# A helical minibinder for a stage 0 sporulation protein A homolog

A phenylalanine on a helix of the target offers a binder a broad, nonpolar ring, set beside a short strand and loops bearing charged side chains. The target is a stage 0 sporulation protein A homolog from Bacillota, possibly a single domain of it, and the binder has 74 residues. All structures and binding effects described here come from computation rather than experiment.

Target sequence: MLELAICDDDIILCNWLEQKLLHYGKANDCQISIEIYYSAEQLLNRLEEESYDMLFLDICLEHENGIDIGTEIRKKNYGKELRITYISTYQEYAMKLFRIHPFDFLVKPIREEELFRVIGELRELLKERKKIFEYTDTKGIHKISYDKILYFYSLGKRVHIVTSEKEYEYRGKLKDVADVTEEYFLLIHKSYLINMEHVEHYEYDNVVMKDKTRLSISKANRKKVRERPLQTEKKRL

Starting binder: SLEEELEYVRRMKKIYQRLYARLFEEYVEMLENPEKTDPEEIERTGKILREIAAMIAYLAGRERELEELIRRSQ

That phenylalanine is the target's Phe98, initially met by binder Tyr8, Met12 and Leu59. The binder's helix 1 also runs past target Phe103, Asp104 and Phe105 toward Arg111 and Glu114, while helix 2 lies against Gln91, Ala94 and Met95. Each mutant is compared with the parent sequence, meaning the best design so far, and every replacement is in the binder.

## Along helix 1 and its flanks

Against the parent sequence, the mutant combining Glu7 to Val, Leu23 to Phe and Leu59 to Met ties on predicted affinity. Phe23 reaches target Gln91 and Val107, where leucine had no lasting contact. Met59 rests on Phe98 as leucine did, and position 7 stays clear of the target. The added contact brings no evident net benefit, and the parent is retained.

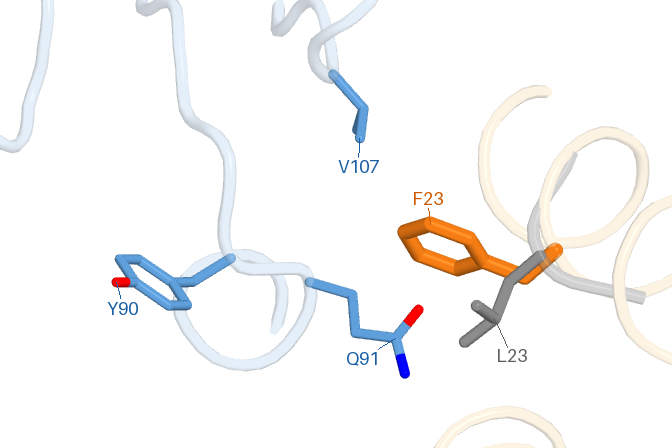
Leu23 to Phe near target Tyr90, Gln91 and Val107, with the old side chain gray, the new one orange and target residues blue. These views use one predicted model apiece and draw its polar contacts as dashes; a bond that most other predictions lack is treated as absent in the text.

If Tyr8 to Phe, Leu19 to Phe and Glu26 to Lys are made together, computed binding goes down. Phe8 still lies against target Phe98 and His101, but lacks the hydroxyl that bonded to the Phe98 backbone. Phe19 spreads from Phe105 onto Ala94 and Val107, while position 26 remains unengaged. The binder shifts, perhaps to accommodate the larger residue at 19, though no replacement is isolated.

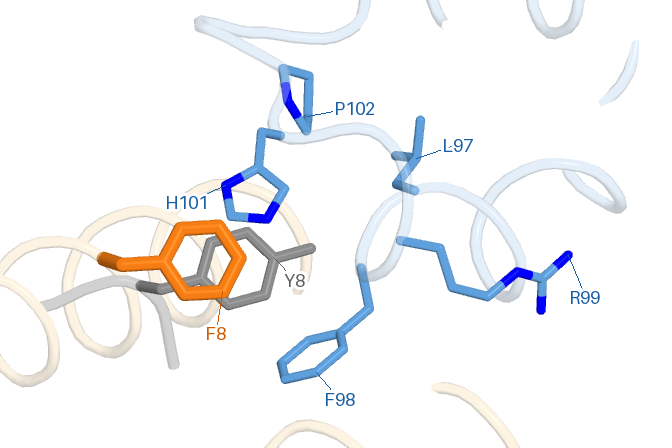
Tyr8 to Phe beside target Phe98, His101 and Pro102.

With Arg22 to Thr, Leu23 to Gln and Glu25 to Gln applied, binding is expected to fall. Arg22 had a salt bridge to target Glu114 and a hydrogen bond to the Pro109 backbone, whereas threonine only grazes Gln91. Neutral Gln25 gives up the salt bridge to Arg111. The binder moves, and a new hydrogen bond from Gln23 to Gln91 apparently cannot repay the lost charge pairs.

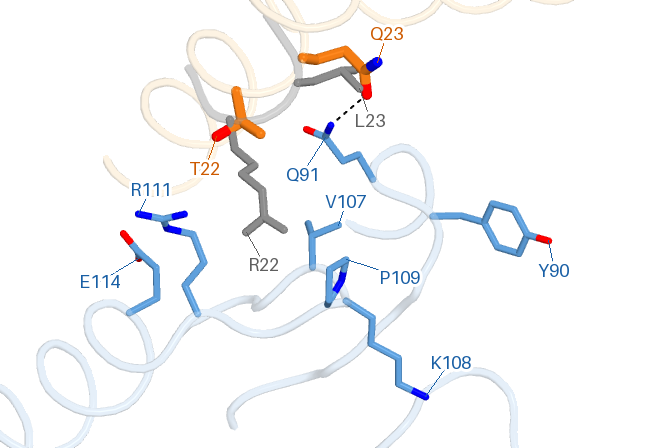
Arg22 to Thr and Leu23 to Gln near target Gln91, Pro109, Arg111 and Glu114.

The mutant carrying Tyr8 to Phe, Leu23 to Thr and Tyr58 to Glu wins on predicted affinity and becomes the parent sequence. Phe8 again keeps the ring contacts without the hydrogen bond, so that bond appears dispensable. Thr23 brushes target Gln91, and position 58 has no steady partner before or after. Elsewhere, binder Leu19 gains Gln91 and Ile52 gains Met95, while Met12 leaves Leu97. No single replacement can claim the gain.

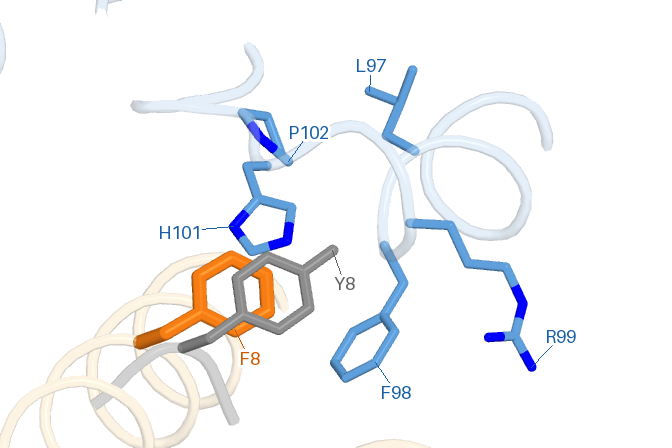
Tyr8 to Phe among target Leu97, Phe98, Arg99 and His101.

## The face toward His101, the strand and the adjoining loop

If Glu4 to Asp and Ile15 to Ser are made, modelled binding goes up, and both are carried forward. Ile15 pressed a nonpolar side chain against the target's acidic Asp104. Serine instead hydrogen-bonds to it and touches Phe105, plausibly a better chemical match, although position 4, away from the target, changes too. Binder Arg18 loses its salt bridge to Asp104, but Glu5 gains a hydrogen bond to His101, Phe8 reaches Pro102 and Tyr16 reaches Phe105.

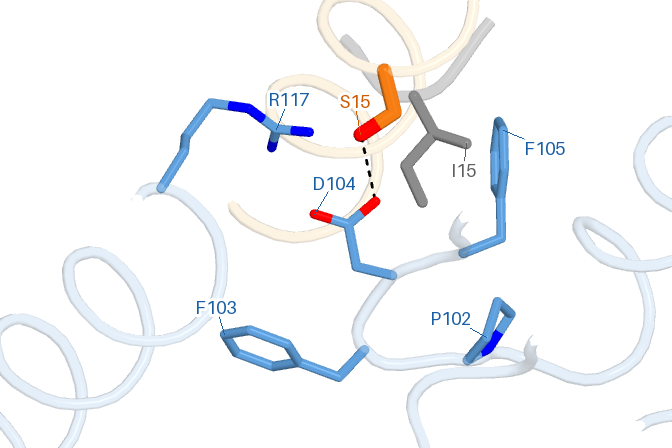
Ile15 to Ser beside target Asp104 and Phe105.

When Glu5 to Arg and Arg11 to Phe are applied, predicted binding drops steeply. In the parent, Glu5 hydrogen-bonds to target His101, and Arg11 lies along Phe103 and bonds to its backbone. The first replacement reverses a charge, and the second removes the side chain's hydrogen-bond donors. Either could matter, but the mutant cannot be placed reliably, so its contacts are unknown.

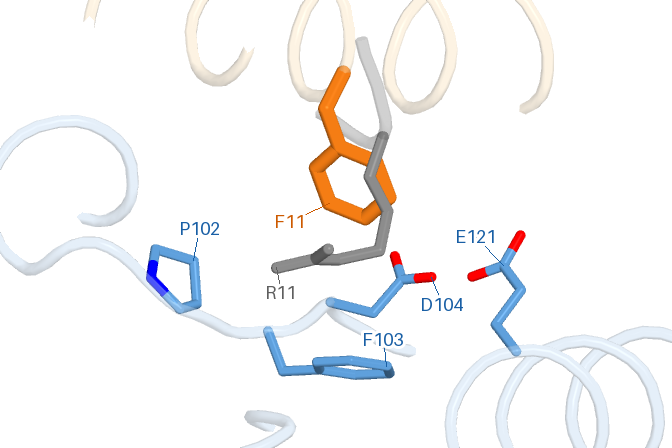
Arg11 to Phe near target Phe103, Asp104 and Glu121.

Against the parent sequence, the mutant with Arg11 to Trp, Tyr16 to Trp and Arg22 to Gln loses heavily on predicted affinity. All three original residues hydrogen-bond to the target's backbone: Arg11 at Phe103, Tyr16 at Ala94, and Arg22 at Val107 and Pro109. Tryptophans may be too bulky here, and glutamine cannot form a salt bridge with Glu114. No dependable arrangement emerges to test these explanations.

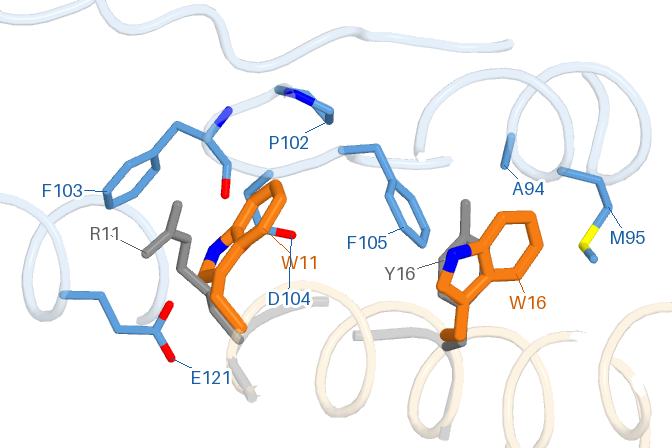
Tyr16 to Trp and Arg11 to Trp, laid onto the parent's pose, near target Ala94, Met95, Phe103 and Phe105.

Making Phe8 to Glu, Arg22 to Tyr and Arg44 to Trp sends computed binding sharply down. Glutamate puts a charge where a ring met target Phe98, His101 and Pro102, and tyrosine removes the positive partner of Glu114. Arg44 had only skimmed Glu92, which makes the other two likelier causes, though this complex is also too uncertain to interpret.

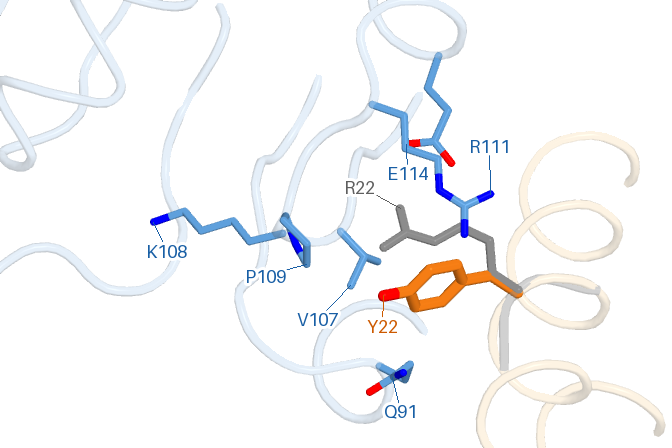
Arg22 to Tyr, laid onto the parent's pose, near target Val107, Pro109, Arg111 and Glu114.

If Glu5 to Asp and Glu7 to His are applied, binding is expected to stay flat, so the parent stands. The shorter Asp5 no longer bonds to target His101, and His7 loses a faint contact with Leu125. Both interactions therefore seem peripheral.

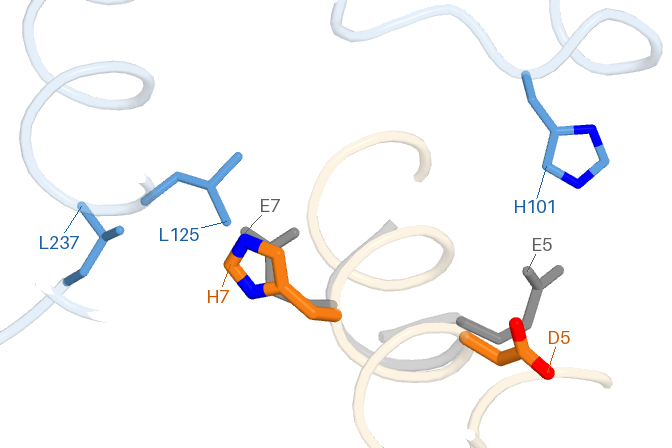
Glu7 to His and Glu5 to Asp, with target His101, Leu125 and Leu237.

The Phe8 to Leu mutant loses to the parent sequence by a wide margin on predicted affinity. Leucine keeps contact with target His101 but not with Phe98 or Pro102, and binder Glu5 loses its bond to His101. Since tyrosine and phenylalanine both reach Phe98, this lone replacement suggests that the position needs the breadth of an aromatic ring, beyond mere hydrophobicity.

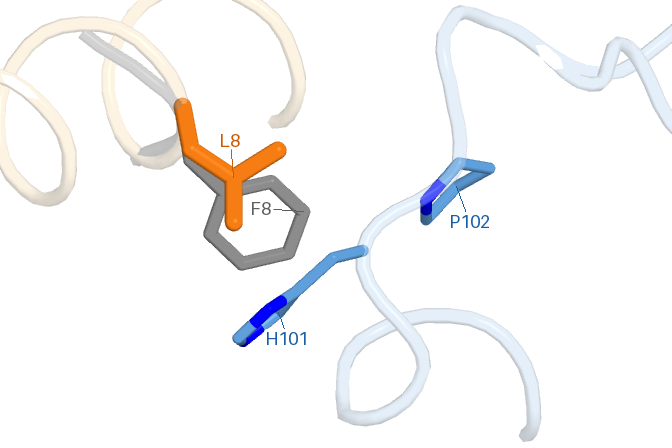
Phe8 to Leu beside target His101 and Pro102, with the old binder laid onto the new pose.

## Around Phe98 and Phe105

If Leu59 to Ile is made, modelled binding rises, and this mutant becomes the parent sequence. Both isomers sit against target Phe98, while binder Glu58 now forms a salt bridge with Arg99. Isoleucine branches closer to the backbone and may seat helix 2 in a way that favors this charge pair.

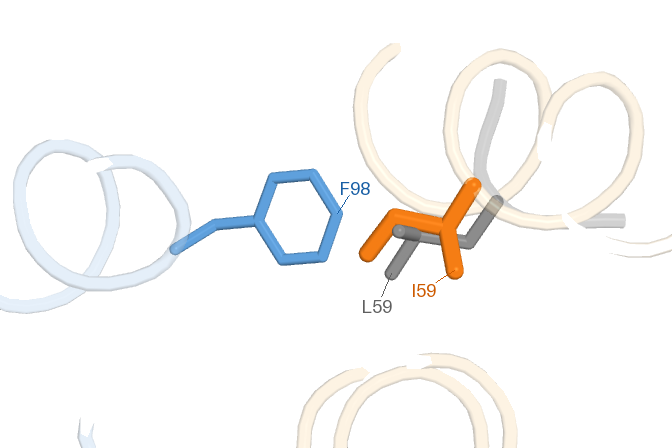
Leu59 to Ile against target Phe98.

With Ser15 to Ala and Ile59 to Ala applied, binding is predicted to weaken. Ala15 still touches target Phe105 but cannot hydrogen-bond to Asp104, which pairs with binder Arg18 again. Ala59 falls short of Phe98, and binder Tyr16 loses both its contact with Met95 and its bond to the Phe98 backbone. Either truncation could be responsible.

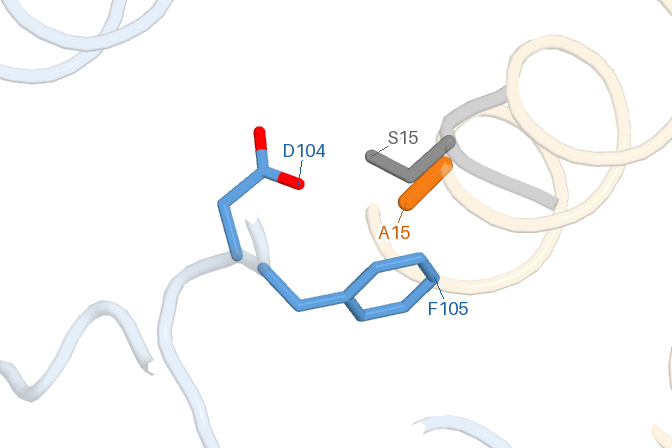
Ser15 to Ala beside target Asp104 and Phe105.

Against the parent sequence, the Tyr16 to Ser mutant loses on computed affinity. Tyrosine fills the space among target Ala94, Met95, Phe98 and Phe105, and hydrogen-bonds to the backbones of Ala94 and Phe98. Serine bonds to Tyr93 instead, and the binder shifts, drawing its Phe8 off Phe98 and its Leu19 toward Tyr90 and Tyr93. The large ring thus appears to hold helix 1 in position.

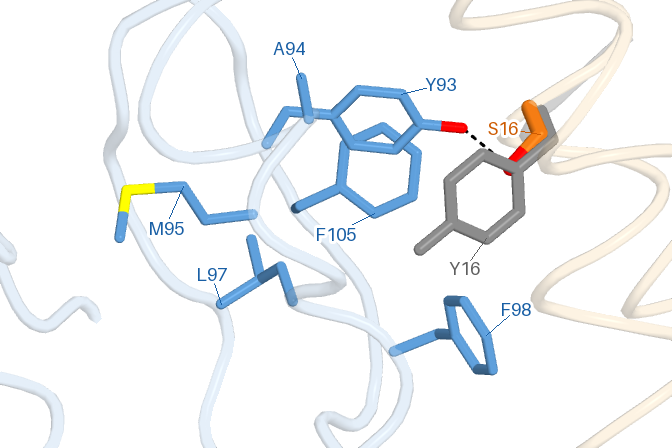
Tyr16 to Ser among target Tyr93, Ala94, Met95, Phe98 and Phe105.

## The rim at Gln91 and Glu92

If Arg44 to Ser is made, predicted binding stays put, and the parent is kept. Arg44 forms a salt bridge with target Glu92 in this parent, and serine leaves it unreplaced. Such an edge pair may be worth little in water, or new contacts from binder Glu5 to His101 and Val9 to Phe98 may compensate.

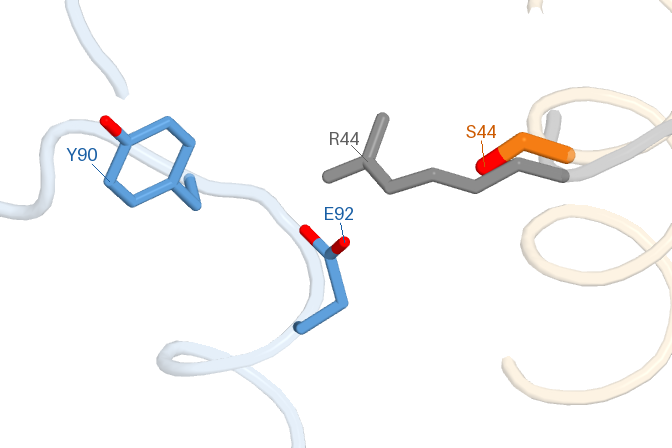
Arg44 to Ser near target Tyr90 and Glu92.

If Thr23 to His is applied, binding is expected to go down. Histidine lies against target Gln91 and hydrogen-bonds to it, where threonine made only glancing contact. However, binder Leu19 and Glu26 both lose Gln91, and Ile48 loses Glu92. The new bond seems to come at its neighbors' expense. Size alone is an unlikely explanation, since an earlier mutant tolerated phenylalanine here.

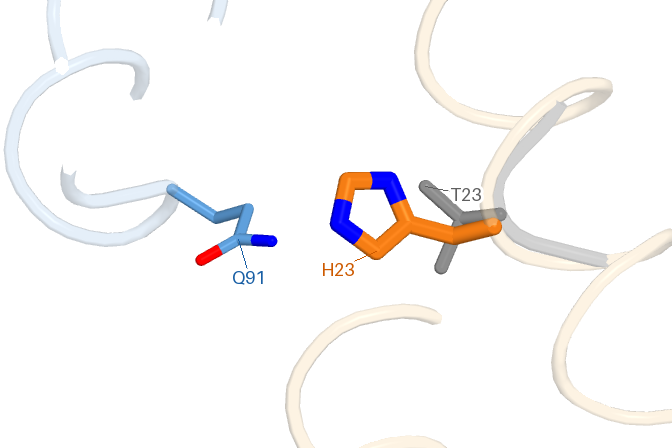
Thr23 to His beside target Gln91, with the old binder laid onto the new pose.

## What the target asks of a binder

The best design overall is the parent established by Leu59 to Ile, which also carries Asp4, Phe8, Ser15, Thr23 and Glu58. Its interface is modelled with confidence, and it is predicted to bind far better than the starting binder.

Best sequence: SLEDELEFVRRMKKSYQRLYARTFEEYVEMLENPEKTDPEEIERTGKILREIAAMIAEIAGRERELEELIRRSQ

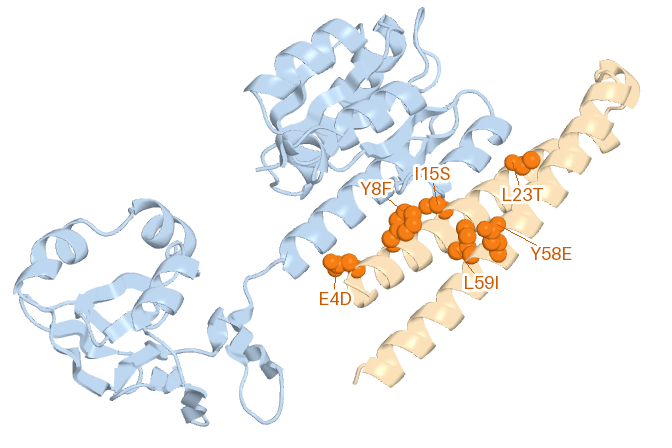
The final complex, with the target pale blue, the binder pale orange and side chains that differ from the start as orange spheres.

The predictions favor a nonpolar cluster around target Phe98, with an aromatic ring at binder position 8, tyrosine at 16 and isoleucine at 59, supported by Met12 and Met55. Along the strand they favor a small hydroxyl at 15 for Asp104, with Leu19 covering Phe105 and Val107. Arginines at 11 and 22, which bond to the target's backbone, and Glu25 opposite Arg111 appear worth keeping, although these positions, like 15 and 19, were changed only in combination. Glu58 supplies a partner for Arg99, while positions 7 and 44 look permissive, as does shortening the acid at 5.

The predictions argue against shrinking the rings at 8 or 16, placing bulky aromatics at 11 or 22, and using histidine at 23 to gain a bond to Gln91 while displacing its other partners.